# Side-chain replacements in a nanobody against a Paulinella cupin

The target was a Cupin 2 conserved barrel domain-containing protein from Paulinella, or possibly one domain of it.

Target sequence: MRLTEKWGFSIGKRWGESNEYKYLATDNLLNYPCPQPGHKDNEVLLEKTHFRLERIHLNSNTTPYGQWNSHKESLWLLIIQGNLVVQLHGENDLRSLTSGDNLVITACHHYRVVQTDLDPGTICLGLFWSD

Starting nanobody: DVQLVESGGGLVQAGGSLGLSCAASGTIVDDPYVGWYRQAPGKQREMVATSVEDGLTAYADSAKGRFTISRDNAKNTVYLQMNSLKPEDTAVYYCNYITTINDVHSKRYWGQGTQVTVSS

Computed backbone of the complex, before any changes:
């Protein structure tokens, strides 16, 4: 099992990594520094047994050519700021997304990130869940 | 290492057309993700078009139906055909290659840009 993935939307967390409760203060998801080019920054906002909600900030962290990402959780992805181009495996077209656009990537489905914005980057909200 | 040189920019009247070219030189191992960005004065650089492999493309809403990205891998060249140009298309246009160094890093390369000016 991969604990952290460098590409795609998931950070590759393992079950049972923490028993501590967390406080969530009022926060503005747009007030985070953009990661360096080629990098992403994930922050878990809320996590329960069967789902987690993450802020995902991308700066040119595209999937290496010829590779595909997948994860066991299904993902509902909402673009908050910027542009995102992804390809779902098996589709003949690219998905070009901008603020307000959303999609579901079902569990274990392969995808690749083709393009993101440069600084200030692409900011997404990701809901990951397991059945 | 990859070097990119854009060409084909210039002055054109609204409604006109321009073809941009981006010649890549250096070591290009795989067919990378390629794209065109533009930056107007006082604005941030924005994506205009992208391509993965021959035939897979995506466009910004502002470019759909008017711009076409294409590639000639034998010449290591990517193109942007721009039709029905509007004054809002005035910007410096940059081509962009993304290639993978190992399975660990993607590296993004930029050209110097070419100016496109659309007069009303």
């Amino acid at each position: 099992m991969r604990l952290t993935e460098k590409w795609g939307f998931s950070i590759g967390k393992r079950w049972g990594e923490s028993n501590e409760y967390k406080y969530l203060a009022t926060d503005n998801l747009l007030n985070y520094p953009c990661p360096q080019p080629g990098h992403k920054d994930n922050e878990v906002l809320l996590e329960k047994t069967h789902f987690r909600l993450e802020r995902i900030h991308l700066n040119s962290n595209t999937t290496p050519y010829g590779q595909w990402n997948s994860h066991k959780e299904s993902l509902w992805l909402l673009i908050i700021q910027g542009n995102l181009v992804v390809q779902l495996h098996g589709e003949n077209d690219l998905r070009s997304l901008t603020s307000g656009d959303n999609l579901v990537i079902t569990a274990c489905h392969h995808y690749r990130v083709v393009q993101t914005d440069l600084d200030p980057g692409t900011i997404c909200l990701g809901l990951f869940w397991s059945d | 290492d990859v070097q990119l040189v854009e060409s084909g920019g210039g002055l054109v009247q609204a409604g006109g057309s321009l073809g941009l070219s981006c010649a890549a030189s250096g070591t290009i191992v795989d067919d990378p993700y390629v794209g065109w960005y533009r930056q107007a004065p006082g604005k941030q650089r924005e994506m205009v078009a992208t391509s993965v492999e021959d035939g897979l493309t995506a466009y910004a809403d502002s470019a759909k139906g008017r711009f076409t990205i294409s590639r000639d891998n034998a010449k290591n060249t990517v193109y942007l055909q721009m039709n029905s140009l509007k004054p809002e298309d005035t910007a410096v246009y940059y081509c962009n290659y993304i290639t993978t160094i190992n399975d660990v890093h993607s590296k993004r390369y930029w050209g110097q840009g070419t100016q496109v000016t659309v007069s009303s």

The site combined target strand residues, including V85 and R112 to T116, with loops around S60 to Q67, E91 to L94 and L118 to P120. Numbering runs sequentially along each chain, without an antibody scheme.

All structures and binding outcomes here were computed, not measured. Each step altered the template, meaning the best design so far. Replacements always refer to the nanobody.

## Step 1: E53D

E53, in CDR2, formed a salt bridge with target R112 and both hydrogen-bonded to and packed against target Y65. The predicted outcome of E53D was essentially no change in affinity, so the template stayed. Aspartate kept all these contacts, suggesting that a shorter acid could still reach both partners.

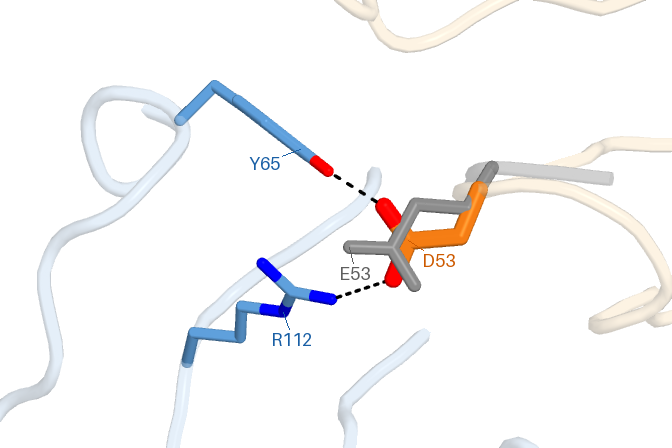
E53D beside target Y65 and R112, with the old side chain gray, the new one orange and target residues blue. Throughout, dashed lines are the polar contacts of just the one model drawn; the text goes by what most predictions agree on, which may be fewer bonds.

## Step 2: D31Q+R108W

D31, in CDR1, only grazed target Y65. R108, in CDR3, hydrogen-bonded to target S60 and Q115 and lay against L118. D31Q+R108W was a likely improvement in predicted binding and became the template.

Q31 now packed on Y65, while W108 rested on S60 and hydrogen-bonded to its backbone, giving up the arginine's other partners. Closer packing may have outweighed those losses, but neither replacement could be credited alone.

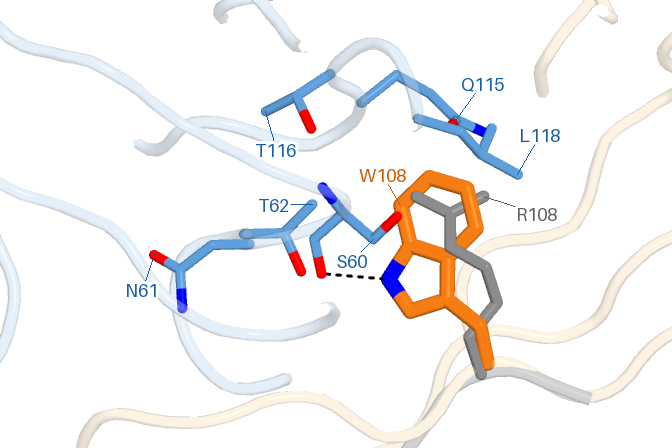
R108W among target S60, T62, Q115 and L118.

## Step 3: P32A

P32, in CDR1, made only glancing contact with target Y65. Predicted binding by the P32A variant surpassed that of the template, and it was carried forward.

Alanine hardly touched Y65 either. Elsewhere, nanobody R45 replaced Y37 against target L118, I98 packed on target T62, and S106 gained a backbone hydrogen bond with target G38. Removing proline's rigid ring may have let the nanobody settle differently.

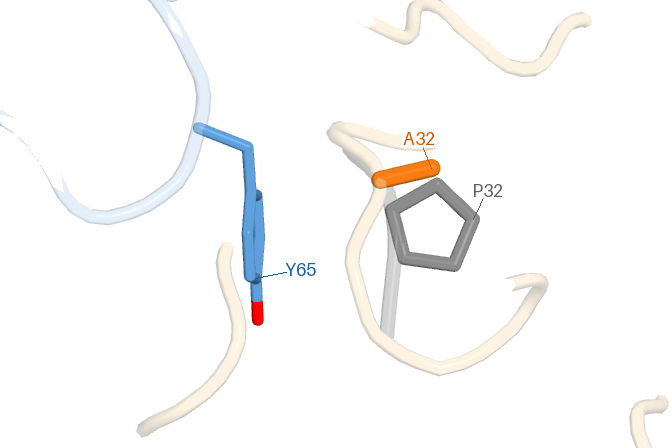
P32A near target Y65.

## Step 4: T100R

T100, in CDR3, packed on target P64 and hydrogen-bonded to the backbone of Y65. T100R was predicted to be a much stronger binder and became the template.

Arginine lost that hydrogen bond but packed on both P64 and Y65. Its long chain and flat end plausibly covered the two rings better than threonine could. Other contacts also shifted: nanobody Y37 returned to target L118 and W108 reached target T62, while I98 drew back from T62.

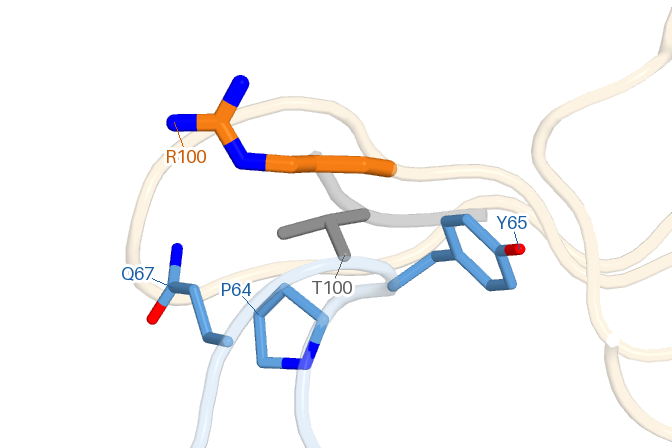
T100R beside target P64, Y65 and Q67.

## Step 5: S106N

S106, in CDR3, hydrogen-bonded to target T62. In the prediction, S106N seemed to bind less strongly than the template and was dropped.

Asparagine kept that bond, added others to the backbone of T63 and Y65, and packed on P64. These extra contacts did not explain the decline, though fitting a larger group against the loop may have carried a cost.

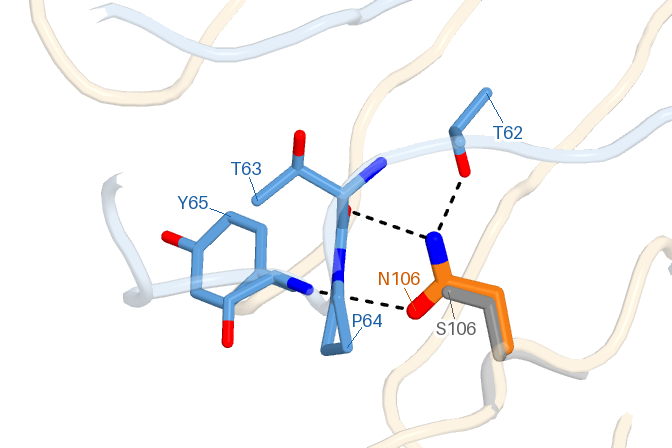
S106N against target T62, T63, P64 and Y65.

## Step 6: L56F

L56, in CDR2, lay against target N92 and L94. With L56F, predicted recognition of the target deteriorated sharply, and the template stayed. No reliable pose emerged, so the new contacts were unknown. A broad, rigid ring may not have fitted where leucine did.

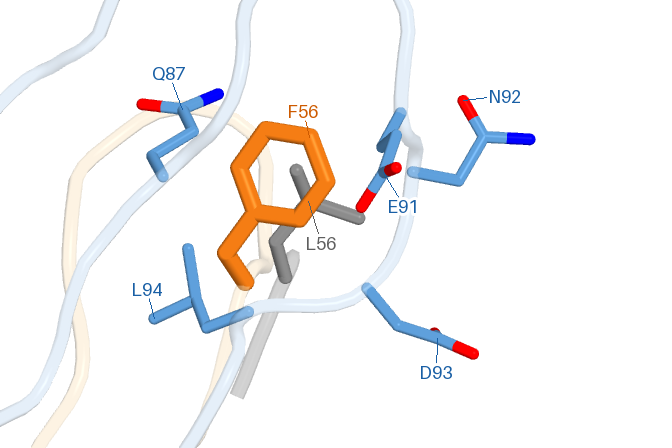
L56F and the target loop containing N92 and L94.

## Step 7: E53I+H105Y

E53 engaged target Y65 and R112, whereas H105, in CDR3, merely brushed target P64. The predicted outcome of E53I+H105Y was a large loss of affinity, and the pair was discarded.

The variant could not be placed with confidence. Isoleucine cannot form the salt bridge that both glutamate and aspartate had made, which was a plausible cause, but H105Y may also have contributed.

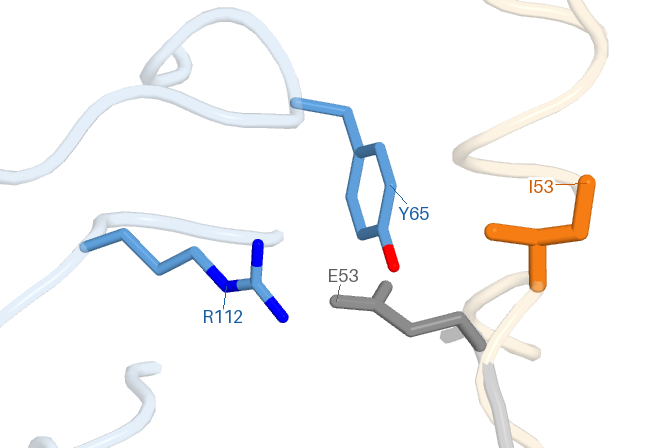
E53I with target Y65 and R112.

## Step 8: L56P

This replacement again removed the leucine resting on target N92 and L94. L56P was likely a major setback for predicted binding and was not kept. The modelled pose was too uncertain to read. Proline has less reach and constrains the backbone; together with L56F, this suggested that the patch required a particular shape as well as hydrophobicity.

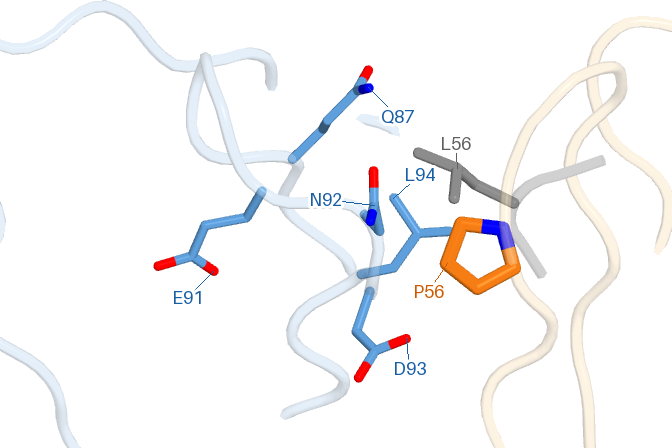
L56P and target residues E91 to L94.

## Step 9: Y33L

Y33, in CDR1, hydrogen-bonded to the backbone of target T63 and packed on Y65, R112 and V114. Predicted binding by Y33L trailed far behind the template, which remained in place. There was no trustworthy pose. Leucine lacks both the hydroxyl and the ring, so it probably could not bridge the target's loop and strand as tyrosine had.

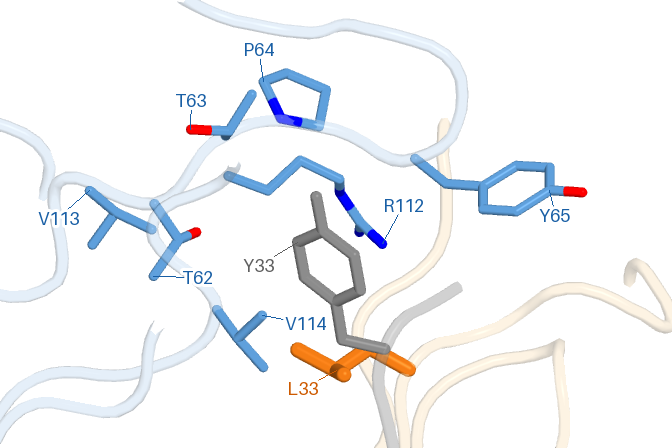
Y33L with target T63, Y65, R112 and V114.

## Step 10: I98N

I98, in CDR3, sat in light contact with target T62, V114 and Q115. I98N was predicted to be a far weaker binder and was set aside.

Asparagine gained a hydrogen bond to T62. However, nanobody T50 and D103 lost hydrogen bonds to target Q115 and Q67, respectively, and R100 left target Y65. The hydrophobic isoleucine may have supported the surrounding interface despite touching little itself.

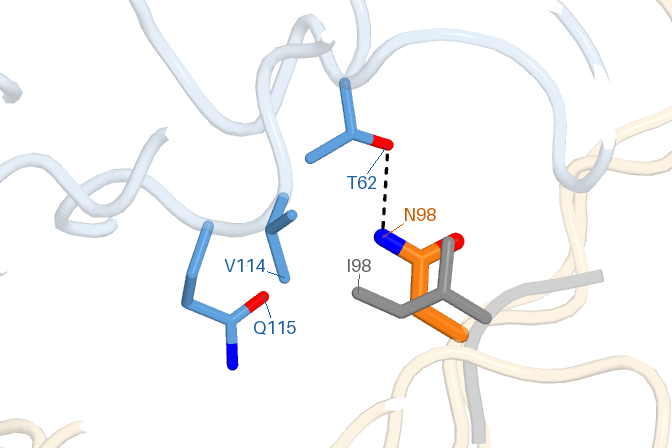
I98N near target T62, V114 and Q115.

## Step 11: Y33V+H105T

Y33 spanned target T63, Y65, R112 and V114, while H105 skimmed target P64. As modelled, Y33V+H105T appeared to bind far less strongly than the template and was dropped. No dependable pose was found. Given the Y33L result, losing tyrosine could have been enough, leaving the effect of H105T unknown.

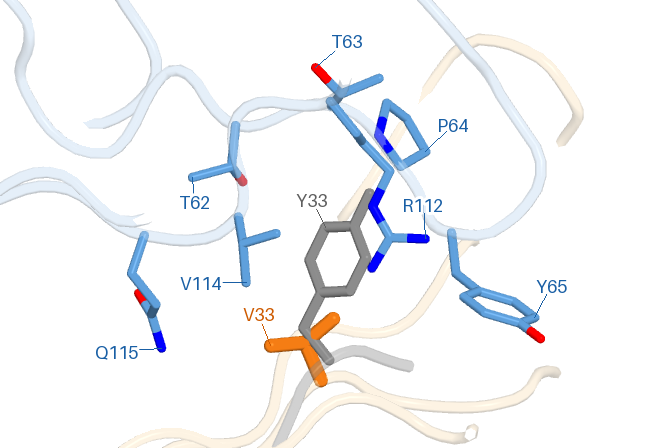
Y33V with target T63, Y65, R112 and V114.

## Step 12: Q31V

Q31 packed against target Y65. With Q31V, predicted recognition worsened greatly, so glutamine stayed. The pose was unresolved. Short, branched valine may have failed to reach Y65 or disturbed CDR1, but no contacts were available to confirm either idea.

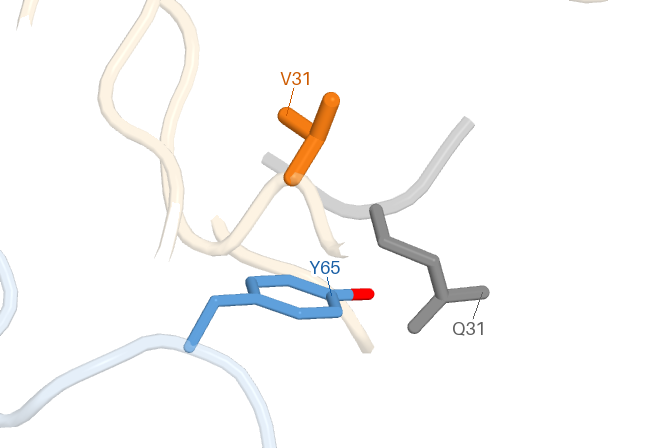
Q31V near target Y65, with the variant laid onto the template's pose.

## Step 13: D30E+Y33A

D30, in CDR1, scarcely touched target Y65, while Y33 held target T63, Y65, R112 and V114. The prediction for D30E+Y33A was a steep loss of affinity, and the template was retained.

E30 remained peripheral, and A33 only brushed V114 and Q115. Nanobody A32 took over from Q31 against Y65 and R100 bonded to the Y65 backbone, but S106 lost its bond to target T62. The missing tyrosine was the likelier cause, although D30E was never tested alone.

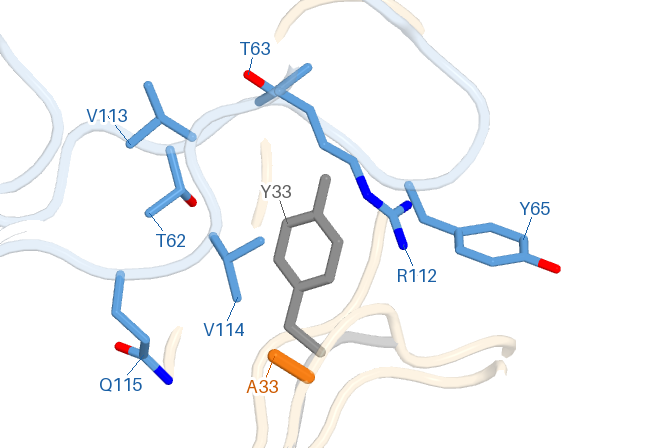
Y33A with target T63, Y65, V114 and Q115.

## Step 14: S106V

S106 offered its small hydroxyl to target T62. S106V was a likely setback for predicted binding and was not adopted.

Valine packed on P64 without that hydrogen bond, and nanobody E53 lost its salt bridge to target R112. Since asparagine had kept the T62 bond and also fared worse, added bulk was the more plausible shared problem.

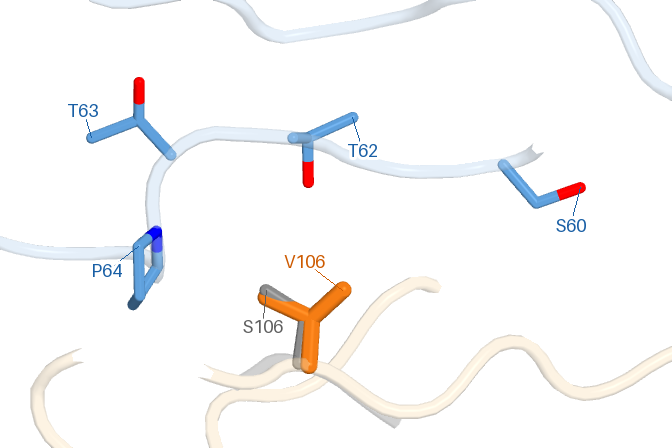
S106V beside target T62, T63 and P64.

## Step 15: Y59E

Y59, in CDR2, lay at the margin near target S96. Predicted binding by Y59E resembled that of the template, which was kept.

Glutamate stayed equally marginal, which probably explained the tolerance. Nanobody E53 stopped packing on target Y65, and S106 and W108 lost contacts with target T62, all without a clear penalty.

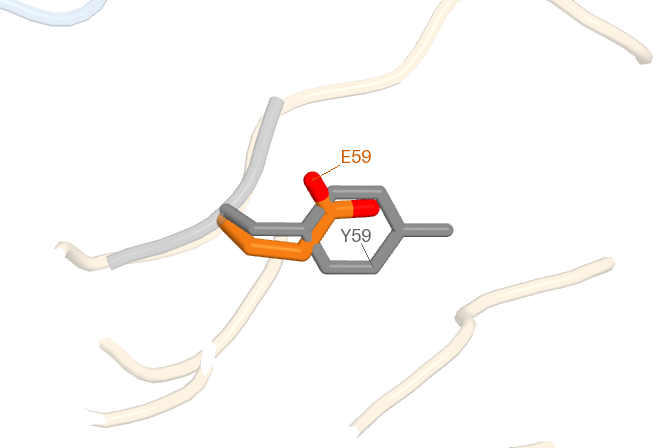
Y59E, with no target residue close enough to be drawn.

## The resulting design

The best design carried D31Q+P32A+T100R+R108W. It had a confidently modelled interface and was predicted to bind far better than the starting nanobody.

Final sequence: DVQLVESGGGLVQAGGSLGLSCAASGTIVDQAYVGWYRQAPGKQREMVATSVEDGLTAYADSAKGRFTISRDNAKNTVYLQMNSLKPEDTAVYYCNYITRINDVHSKWYWGQGTQVTVSS

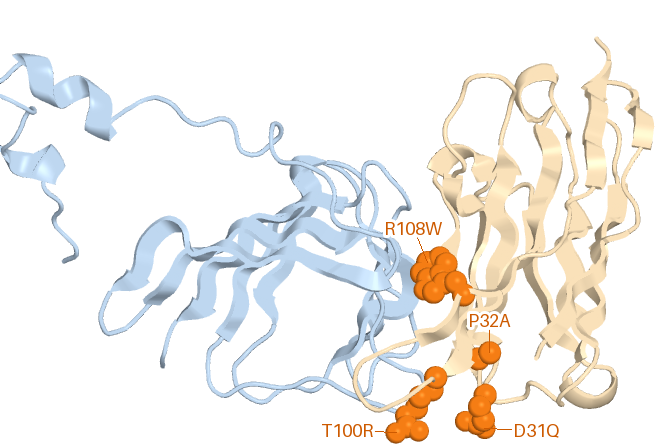
The final complex, with the target pale blue, the nanobody pale orange and the changed side chains as orange spheres.

## What this target wants from a binder

The predictions favored surrounding target Y65 with nanobody Q31, Y33, E53 and R100. That meant tyrosine at 33 to link loop and strand, a long arginine at 100 over target P64 and Y65, and glutamate or aspartate at 53 facing target R112. They also favored alanine over proline at 32, leucine at 56, hydrophobic isoleucine at 98 and small serine at 106. W108 lay against target S60 and T62, though its benefit was never separated from that of Q31.

Nanobody T50, V52 and A58 covered the target's V85, L94 and V114 patch, while framework Y37, Q44 and W110 met target Q115, L118 and P120. Alternatives at these positions went untested. Position 59 tolerated an acid.

The predictions disfavored smaller aliphatic residues at 33, valine at 31, phenylalanine or proline at 56, asparagine at 98 and extra bulk at 106, even when the replacement added hydrogen bonds.